Interviewer: The target is the InaA protein from Pseudomonadaceae, possibly a single domain of it: MNLVGSLDNAQDQNLQFERWWCAKGDWVEEPNQRRGGESGVQLVRESQSLPVYIKRQTGHLYRTLLHPFGRPTILRERAVYKALSSVGINTPKLIYSAARKHDGEWQALLVTEALEGYVDLETWYSQWHSEDFNALLIKELAIMLARLHCSGWQHGCCYPKHIFARATVDSFGTPQVEVALLDLEKSRKRWAARKAAEKDLAQLIKHRKNVPLEHLLLLKRLHLEYLSVLSLGDARNGQS

The starting minibinder is: MSRNLSRREQRRIMRFLRQVLEIGRRFGIDVDVDEAREIIRILAQLESMEEQERFVRTIEDTFIEIERRENGRRNRDD

Computed backbone of the complex, before any changes:
Amino acid sequence: MNLVGSLDNAQDQNLQFERWWCAKGDWVEEPNQRRGGESGVQLVRESQSLPVYIKRQTGHLYRTLLHPFGRPTILRERAVYKALSSVGINTPKLIYSAARKHDGEWQALLVTEALEGYVDLETWYSQWHSEDFNALLIKELAIMLARLHCSGWQHGCCYPKHIFARATVDSFGTPQVEVALLDLEKSRKRWAARKAAEKDLAQLIKHRKNVPLEHLLLLKRLHLEYLSVLSLGDARNGQS
Amino acid sequence: MSRNLSRREQRRIMRFLRQVLEIGRRFGIDVDVDEAREIIRILAQLESMEEQERFVRTIEDTFIEIERRENGRRNRDD
Repeated sequence: MNLVGSLDNAQDQNLQFERWWCAKGDWVEEPNQRRGGESGVQLVRESQSLPVYIKRQTGHLYRTLLHPFGRPTILRERAVYKALSSVGINTPKLIYSAARKHDGEWQALLVTEALEGYVDLETWYSQWHSEDFNALLIKELAIMLARLHCSGWQHGCCYPKHIFARATVDSFGTPQVEVALLDLEKSRKRWAARKAAEKDLAQLIKHRKNVPLEHLLLLKRLHLEYLSVLSLGDARNGQS
Repeated sequence: MSRNLSRREQRRIMRFLRQVLEIGRRFGIDVDVDEAREIIRILAQLESMEEQERFVRTIEDTFIEIERRENGRRNRDD
């Protein structure tokens, strides 16, 4: 038995792109047109692997000063996934991401593991959850947002539908809540981190939908406390 | 930054960076920290103030031309 496999040449990489590009699944986000491009997301379930979200975009570009004719938006989002993972923010695991020019048009892929057992905050608050689970949700979200902002990152699309939560019970019967962030297309590392944090929280409150305002006001207060604690730790450990 | 730069050279580079960031604001280009750092690296590698000015001008002229072409298409359609 000898398993010999190397998929690191350009032909193997093109075959890998094509495999994901052609995979079929259920729409999570129907194809839509945005500023000259198309974007959509499917959930793909293969029989012997974890399900994945496949984001596919064609002609979906953004300009930078050093790339004035545009780059695929997914390449920026890929970089955010890698960066947030390195600072301990819970986001879907990145499986594959690449872009190619095909017949004069950019095609781009972002493949992440699906968040099994998670629901977004709109769904969370449409379900019934105990006060203990709601308190844990607010606490864990405040901690995660404080960590995000302390590291200098702004989410940029901080809406209830982009925040996911999973309720569990540990082996001792104690409630637990895990929080994750999605839709990182607008996420940026900012020069004025405090202003970026204020913008994310203001955005979440403004677009709260069915999330109770009193829960978001508590979140804002806890976020400030955790941000202060984390900032003091950074000042002690890392003066440049 | 791989080589030692004088404080005057550093100030000049930051002055050009501010000009580039203003070009970004003018044309609606969001400049993140990583791109700003790369622009600084490029400016630091250029050997003269004239090359640094040319770099900034080239960025500006490119976006002026892009805007002109986009406005030309819109005007023909109207």

Designer: All structures and binding effects here are inferred by computation rather than observed.

Interviewer: Binder Glu35, in helix 2, hydrogen-bonds to target Thr64 and to the backbone of Leu65 and Leu66, packing against both leucines. Does p.Glu35Arg make the binder less effective?

Designer: Yes, it is predicted to be far less effective. No reliable complex emerges. A carboxylate can accept hydrogen bonds from backbone amides, whereas arginine is a longer, positive donor that probably fits this loop poorly. The starting design remains the parent, meaning the best so far.

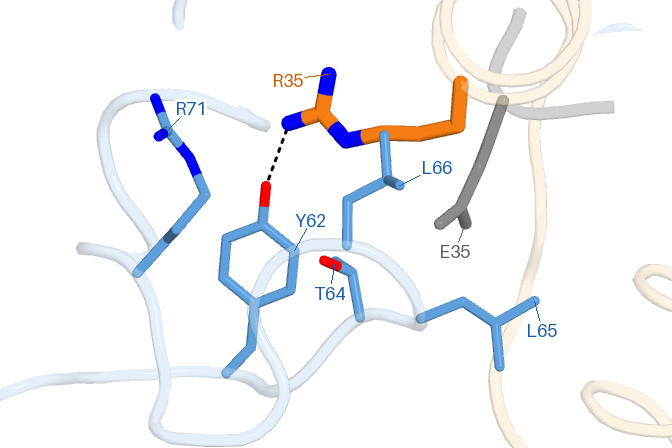
Close-up of p.Glu35Arg near target Thr64, Leu65 and Leu66, with the old side chain gray, the new one orange and target residues blue. The close-ups each come from a single predicted structure, whose polar contacts are dashed; the discussion ignores those that don't recur across predictions.

Interviewer: Binder Val20, in helix 1, grazes target Leu65, and Asp34, in helix 2, has no steady contact. Which way does affinity move with p.Val20Ala and p.Asp34Met?

Designer: Upward, in the prediction, so this becomes the parent. Ala20 still grazes Leu65, and Met34 brushes target Lys189. Binder Val33 now packs on Lys189 and Ile39 on Leu65, although binder Arg37 comes close to the like-charged Lys189. The added packing may explain the gain, but neither edit can be credited alone.

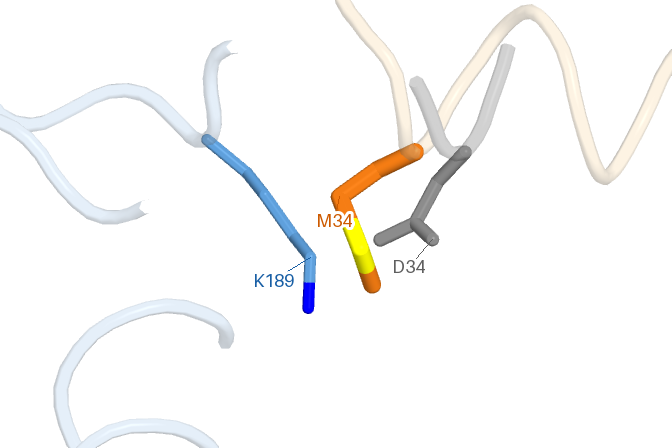
Close-up of p.Asp34Met with target Lys189.

Interviewer: Binder Asp30, in a loop, forms a salt bridge with target Arg190, while Glu60, in helix 3, has no lasting partner. With p.Asp30Glu and p.Glu60Tyr, is the complex more or less stable?

Designer: About equally stable, as modelled, so the parent stays. Glu30 keeps the salt bridge and Tyr60 finds no partner. Arg190 seems to accept either length of acidic side chain.

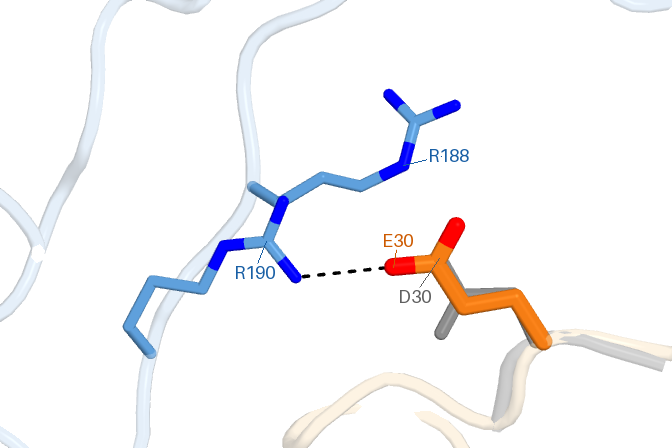
Close-up of p.Asp30Glu with target Arg188 and Arg190.

Interviewer: Binder Glu67, in helix 3, makes no steady target contact. Judge p.Glu67Ser: does binding drop?

Designer: No, predicted binding holds steady. Serine makes no steady contact either, so the interface presumably has little use for this charge. The edit isn't kept.

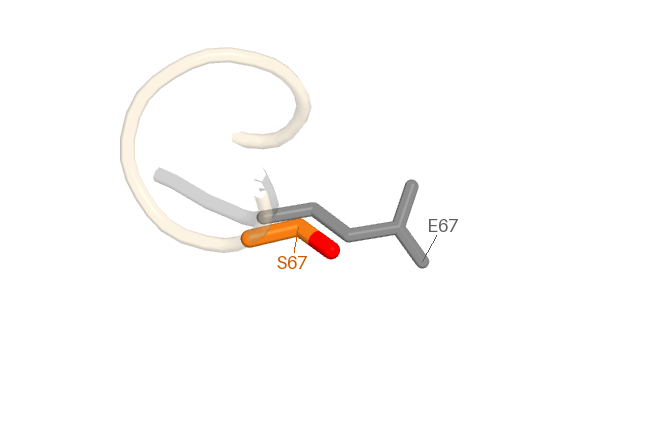
Close-up of p.Glu67Ser, with no target residue near enough to draw.

Interviewer: Binder Glu38, in helix 2, rests on target Leu66, and binder Ile66, in helix 3, lies against target Pro68 and Phe69. Following p.Glu38Tyr and p.Ile66Leu, how does the variant compare with the parent?

Designer: It is expected to bind comparably, and the parent stands. Both new side chains pack on the same partners, which suggests some tolerance in how these nonpolar residues are covered. Binder Glu35 loses its hydrogen bond to Thr64 and its packing on the target leucines, with no evident net cost.

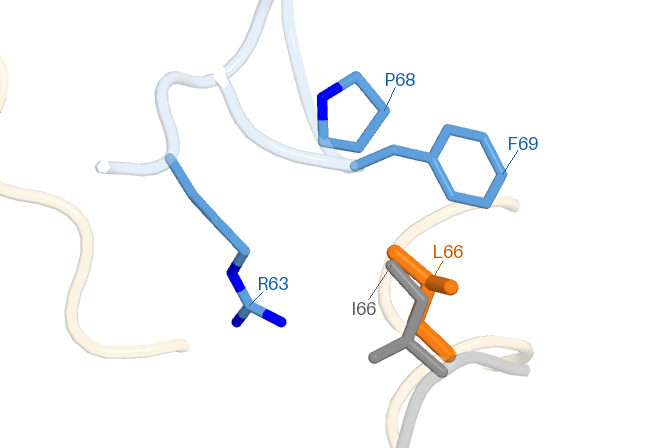
Close-up of p.Ile66Leu with target Arg63, Pro68 and Phe69.

Interviewer: Neither binder Ser48, in a loop, nor Glu65, in helix 3, keeps contact with the target. Is p.Ser48Thr with p.Glu65Ala affinity-enhancing, affinity-reducing or affinity-neutral?

Designer: Affinity-neutral by prediction, so neither is carried forward. Thr48 and Ala65 also stay off the target, which is probably why little changes.

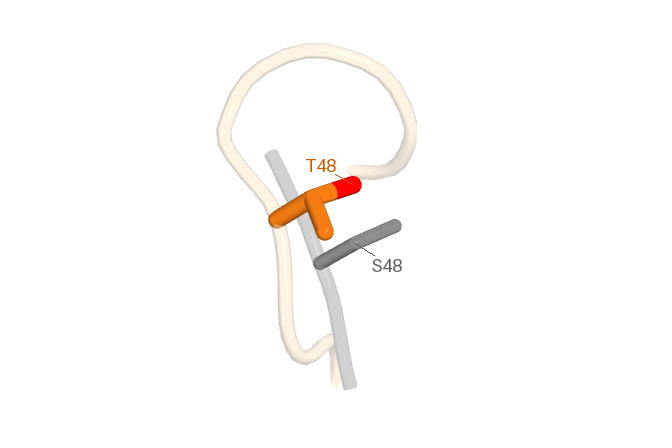
Close-up of p.Ser48Thr, with no target residue within drawing range.

Interviewer: Binder Asp32, in a loop, lightly touches target Arg188 and Lys189. Glu35 packs and hydrogen-bonds along target Thr64, Leu65 and Leu66. Do p.Asp32Asn and p.Glu35Gln make the binder less effective?

Designer: Yes, far less effective in the prediction, and both are discarded. Asn32 keeps the light contacts, but Gln35 only packs on Thr64, without the hydrogen bonds. Binder Asp30 switches its salt bridge from target Arg190 to Arg188. Each edit removes a negative charge with little change in size, so charge probably matters at this basic site, though their effects can't be separated.

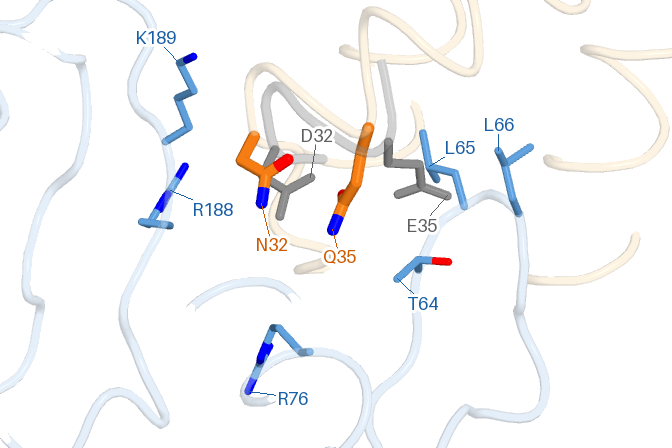
Close-up of p.Glu35Gln and p.Asp32Asn with target Thr64, Leu65, Leu66, Arg76, Arg188 and Lys189.

Interviewer: Again take binder Asp32, beside target Arg188 and Lys189, now with Ala36, which packs on target Trp191 from helix 2. Where does affinity go with p.Asp32Trp and p.Ala36Phe?

Designer: Steeply downward, as computed, so the parent stays. Trp32 reaches target Arg76, Ala79 and Trp153, and Phe36 still meets Trp191. However, binder Asp30 loses its bridge to Arg190, Val33 leaves Trp191, and Arg37 moves away from Lys189. The bulky rings may push this stretch out of position, and the lost charge may contribute. New packing need not repay what it displaces.

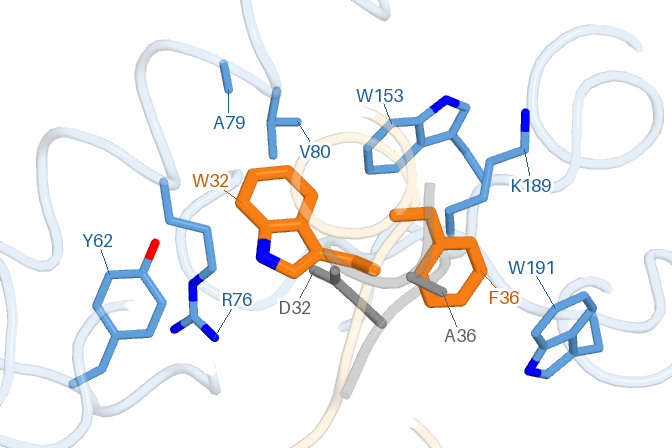
Close-up of p.Asp32Trp and p.Ala36Phe with target Arg76, Ala79, Trp153, Lys189 and Trp191.

Interviewer: Binder Met49, in helix 3, has no regular target partner. Would p.Met49Arg leave the complex more or less stable?

Designer: Its modelled stability is about the same, and the edit is left behind. Arg49 has no partner either, so its charge is probably too remote to matter.

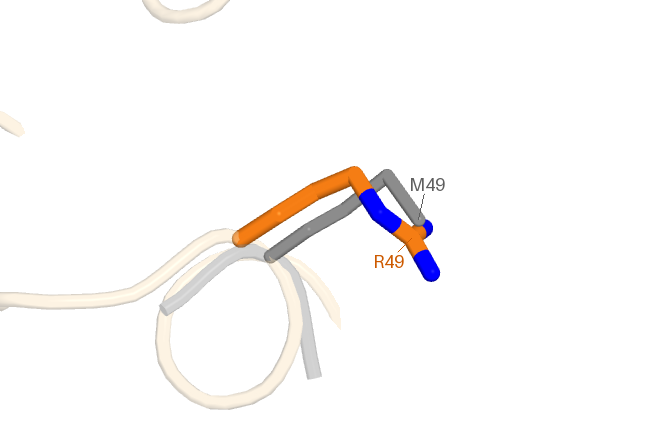
Close-up of p.Met49Arg, with no target residue close enough to show.

Interviewer: Binder Ala20 grazes target Leu65, and Glu70, in helix 3, forms a salt bridge with target Arg63. Does binding drop with p.Ala20Arg and p.Glu70Asp?

Designer: Yes, predicted binding drops, and the parent is retained. Arg20 still grazes Leu65, while Asp70 only brushes Arg63. Binder Glu35 loses its Thr64 hydrogen bond and Leu66 packing. In exchange, binder Asp30 bridges to target Arg188, Asp32 bonds to the Lys189 backbone, and Phe63 packs on Thr64. Aspartate may be too short for the Arg63 bridge, but Arg20 could share the blame.

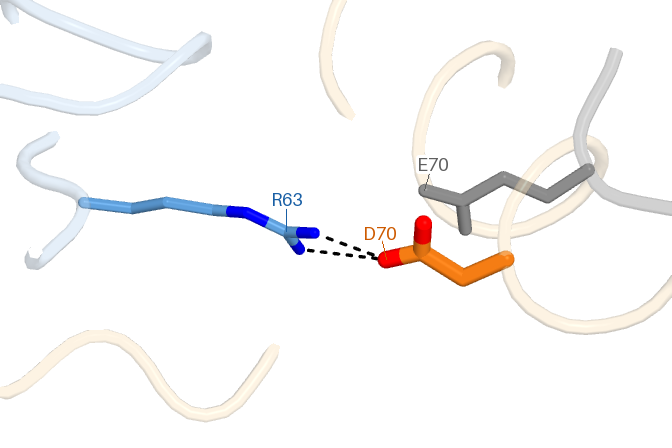
Close-up of p.Glu70Asp with target Arg63.

Interviewer: Binder Arg37, in helix 2, sits near target Lys189, another positive residue. After p.Arg37Glu, how does the variant compare with the parent?

Designer: It is predicted to bind better and becomes the new parent. Glu37 forms a salt bridge with Lys189. This edit comes alone, and the likely reason is simple: repulsion turns into attraction.

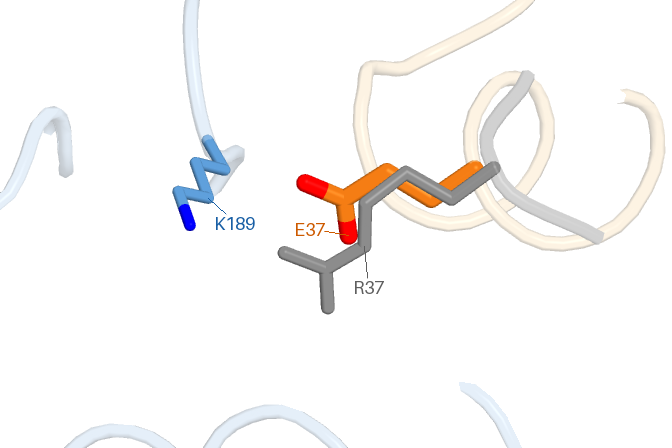
Close-up of p.Arg37Glu with target Lys189.

Interviewer: Binder Ile29, in a loop, nestles against target Arg63, Thr64 and Leu65. How would you categorise p.Ile29Tyr?

Designer: As affinity-reducing in the prediction, so it isn't kept. Tyr29 packs only on Arg63, and binder Ile39 loses contact with Leu65. A compact, branched side chain apparently fits this target loop better than a long, flat ring.

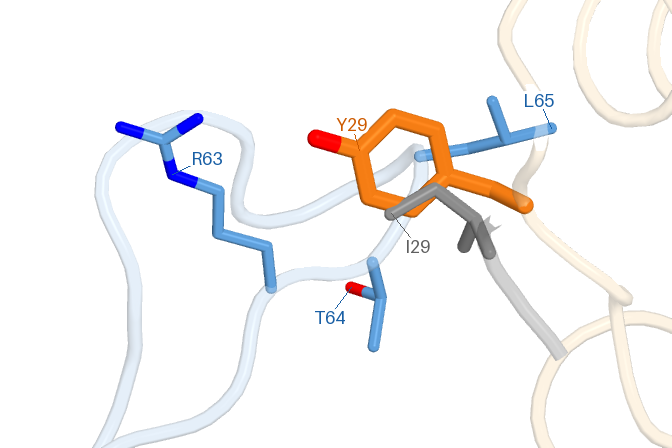
Close-up of p.Ile29Tyr with target Arg63, Thr64 and Leu65.

Interviewer: Binder Gly24, in helix 1, just reaches target Leu65, and Phe55, in helix 3, packs on target Leu66. Do p.Gly24Met and p.Phe55Met make the binder less effective?

Designer: Yes, it is expected to be far less effective, and the parent holds. The complex has no dependable predicted arrangement, so there are no new contacts to interpret. Methionine might crowd the space glycine leaves, or replace the phenylalanine ring poorly, or both.

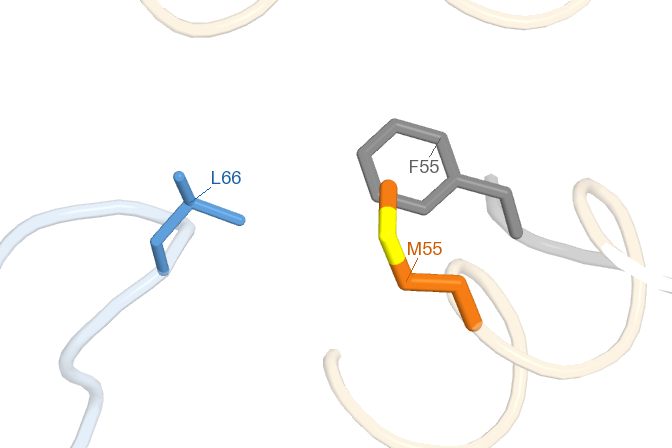
Close-up of p.Phe55Met with target Leu66.

Interviewer: In the present parent, binder Glu35 still packs and hydrogen-bonds along target Thr64, Leu65 and Leu66. Which way does affinity move with p.Glu35Arg in this setting?

Designer: Sharply downward, by prediction, again without a credible complex, so Glu35 stays. The edits adopted since the start don't rescue arginine. Together with the Gln35 variant, this suggests the position needs a negative charge.

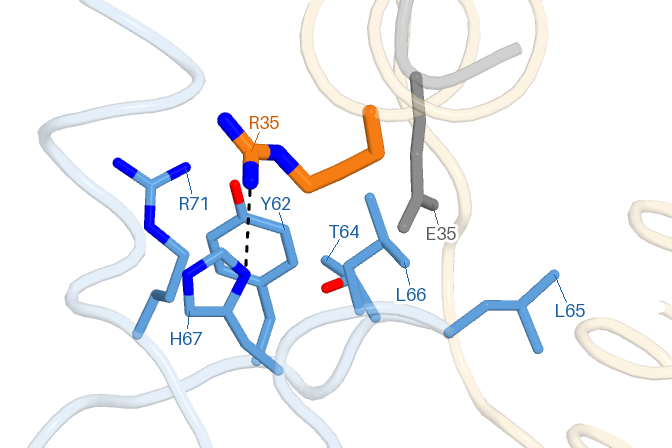
Close-up of p.Glu35Arg with target Tyr62, Thr64, Leu65, Leu66, His67 and Arg71.

Interviewer: Binder Leu46, in a loop, and Glu65, in helix 3, both lack steady target contacts. With p.Leu46Phe and p.Glu65Ala, is the complex more or less stable?

Designer: More stable, as modelled, and both are carried forward. Neither Phe46 nor Ala65 holds a target contact, so their contacts don't explain the gain. The earlier variant containing p.Glu65Ala made little predicted difference, but it had another parent and another accompanying edit, so Phe46 can't take sole credit.

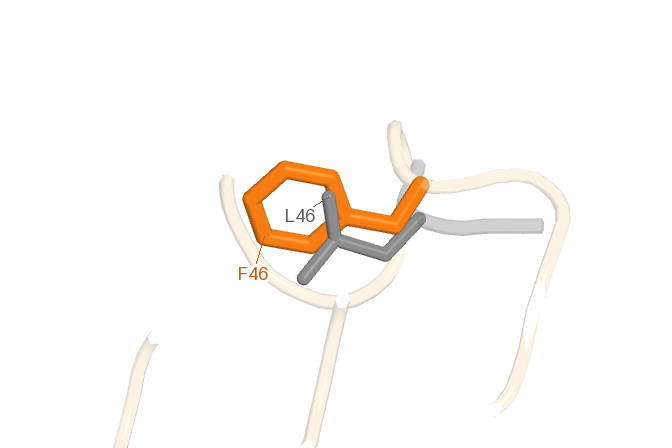
Close-up of p.Leu46Phe, with no target residue near enough to appear.

Interviewer: Which design is best overall?

Designer: That last variant, which carries p.Val20Ala, p.Asp34Met, p.Arg37Glu, p.Leu46Phe and p.Glu65Ala. It is predicted to bind far better than the start, with a confidently modelled interface.

Its sequence is: MSRNLSRREQRRIMRFLRQALEIGRRFGIDVDVMEAEEIIRILAQFESMEEQERFVRTIEDTFIAIERRENGRRNRDD

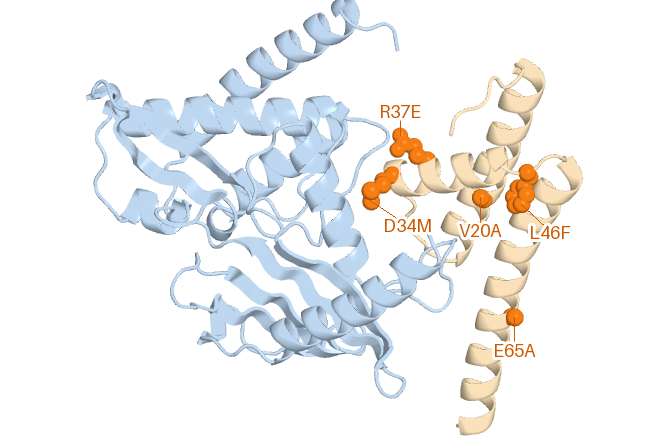
The whole final complex, with the target pale blue, the binder pale orange and side chains that differ from the start as orange spheres.

Interviewer: What does this target want from a binder?

Designer: The predictions favor nonpolar packing on the target loop from Arg63 to Phe69. Binder Ile29, Val31, Ile39, Ile59 and Phe63 cover target Leu65. Binder Glu38, Ile39, Ile42 and Phe55 meet target Leu66, while Thr62, Phe63 and Ile66 lie on Pro68 and Phe69. Nearby, binder Val33 and Ala36 pack on target Trp191, and Met34 ends up against Arg76, Ala79 and Trp153.

They also favor acids facing the target's basic residues: binder Asp30 or Glu30 for Arg190, Glu37 for Lys189, and Glu70 for Arg63. In the final model, binder Asp32 and Glu35 both pair with target Arg76, so Glu35's charge may matter more than its original hydrogen bonds.

The predictions argue against arginine at binder positions 35 and 37 and tyrosine at 29. On the weaker evidence of paired edits, they also disfavor neutralising 32 and 35, large rings at 32 and 36, methionines at 24 and 55, and arginine at 20 with a shorter acid at 70.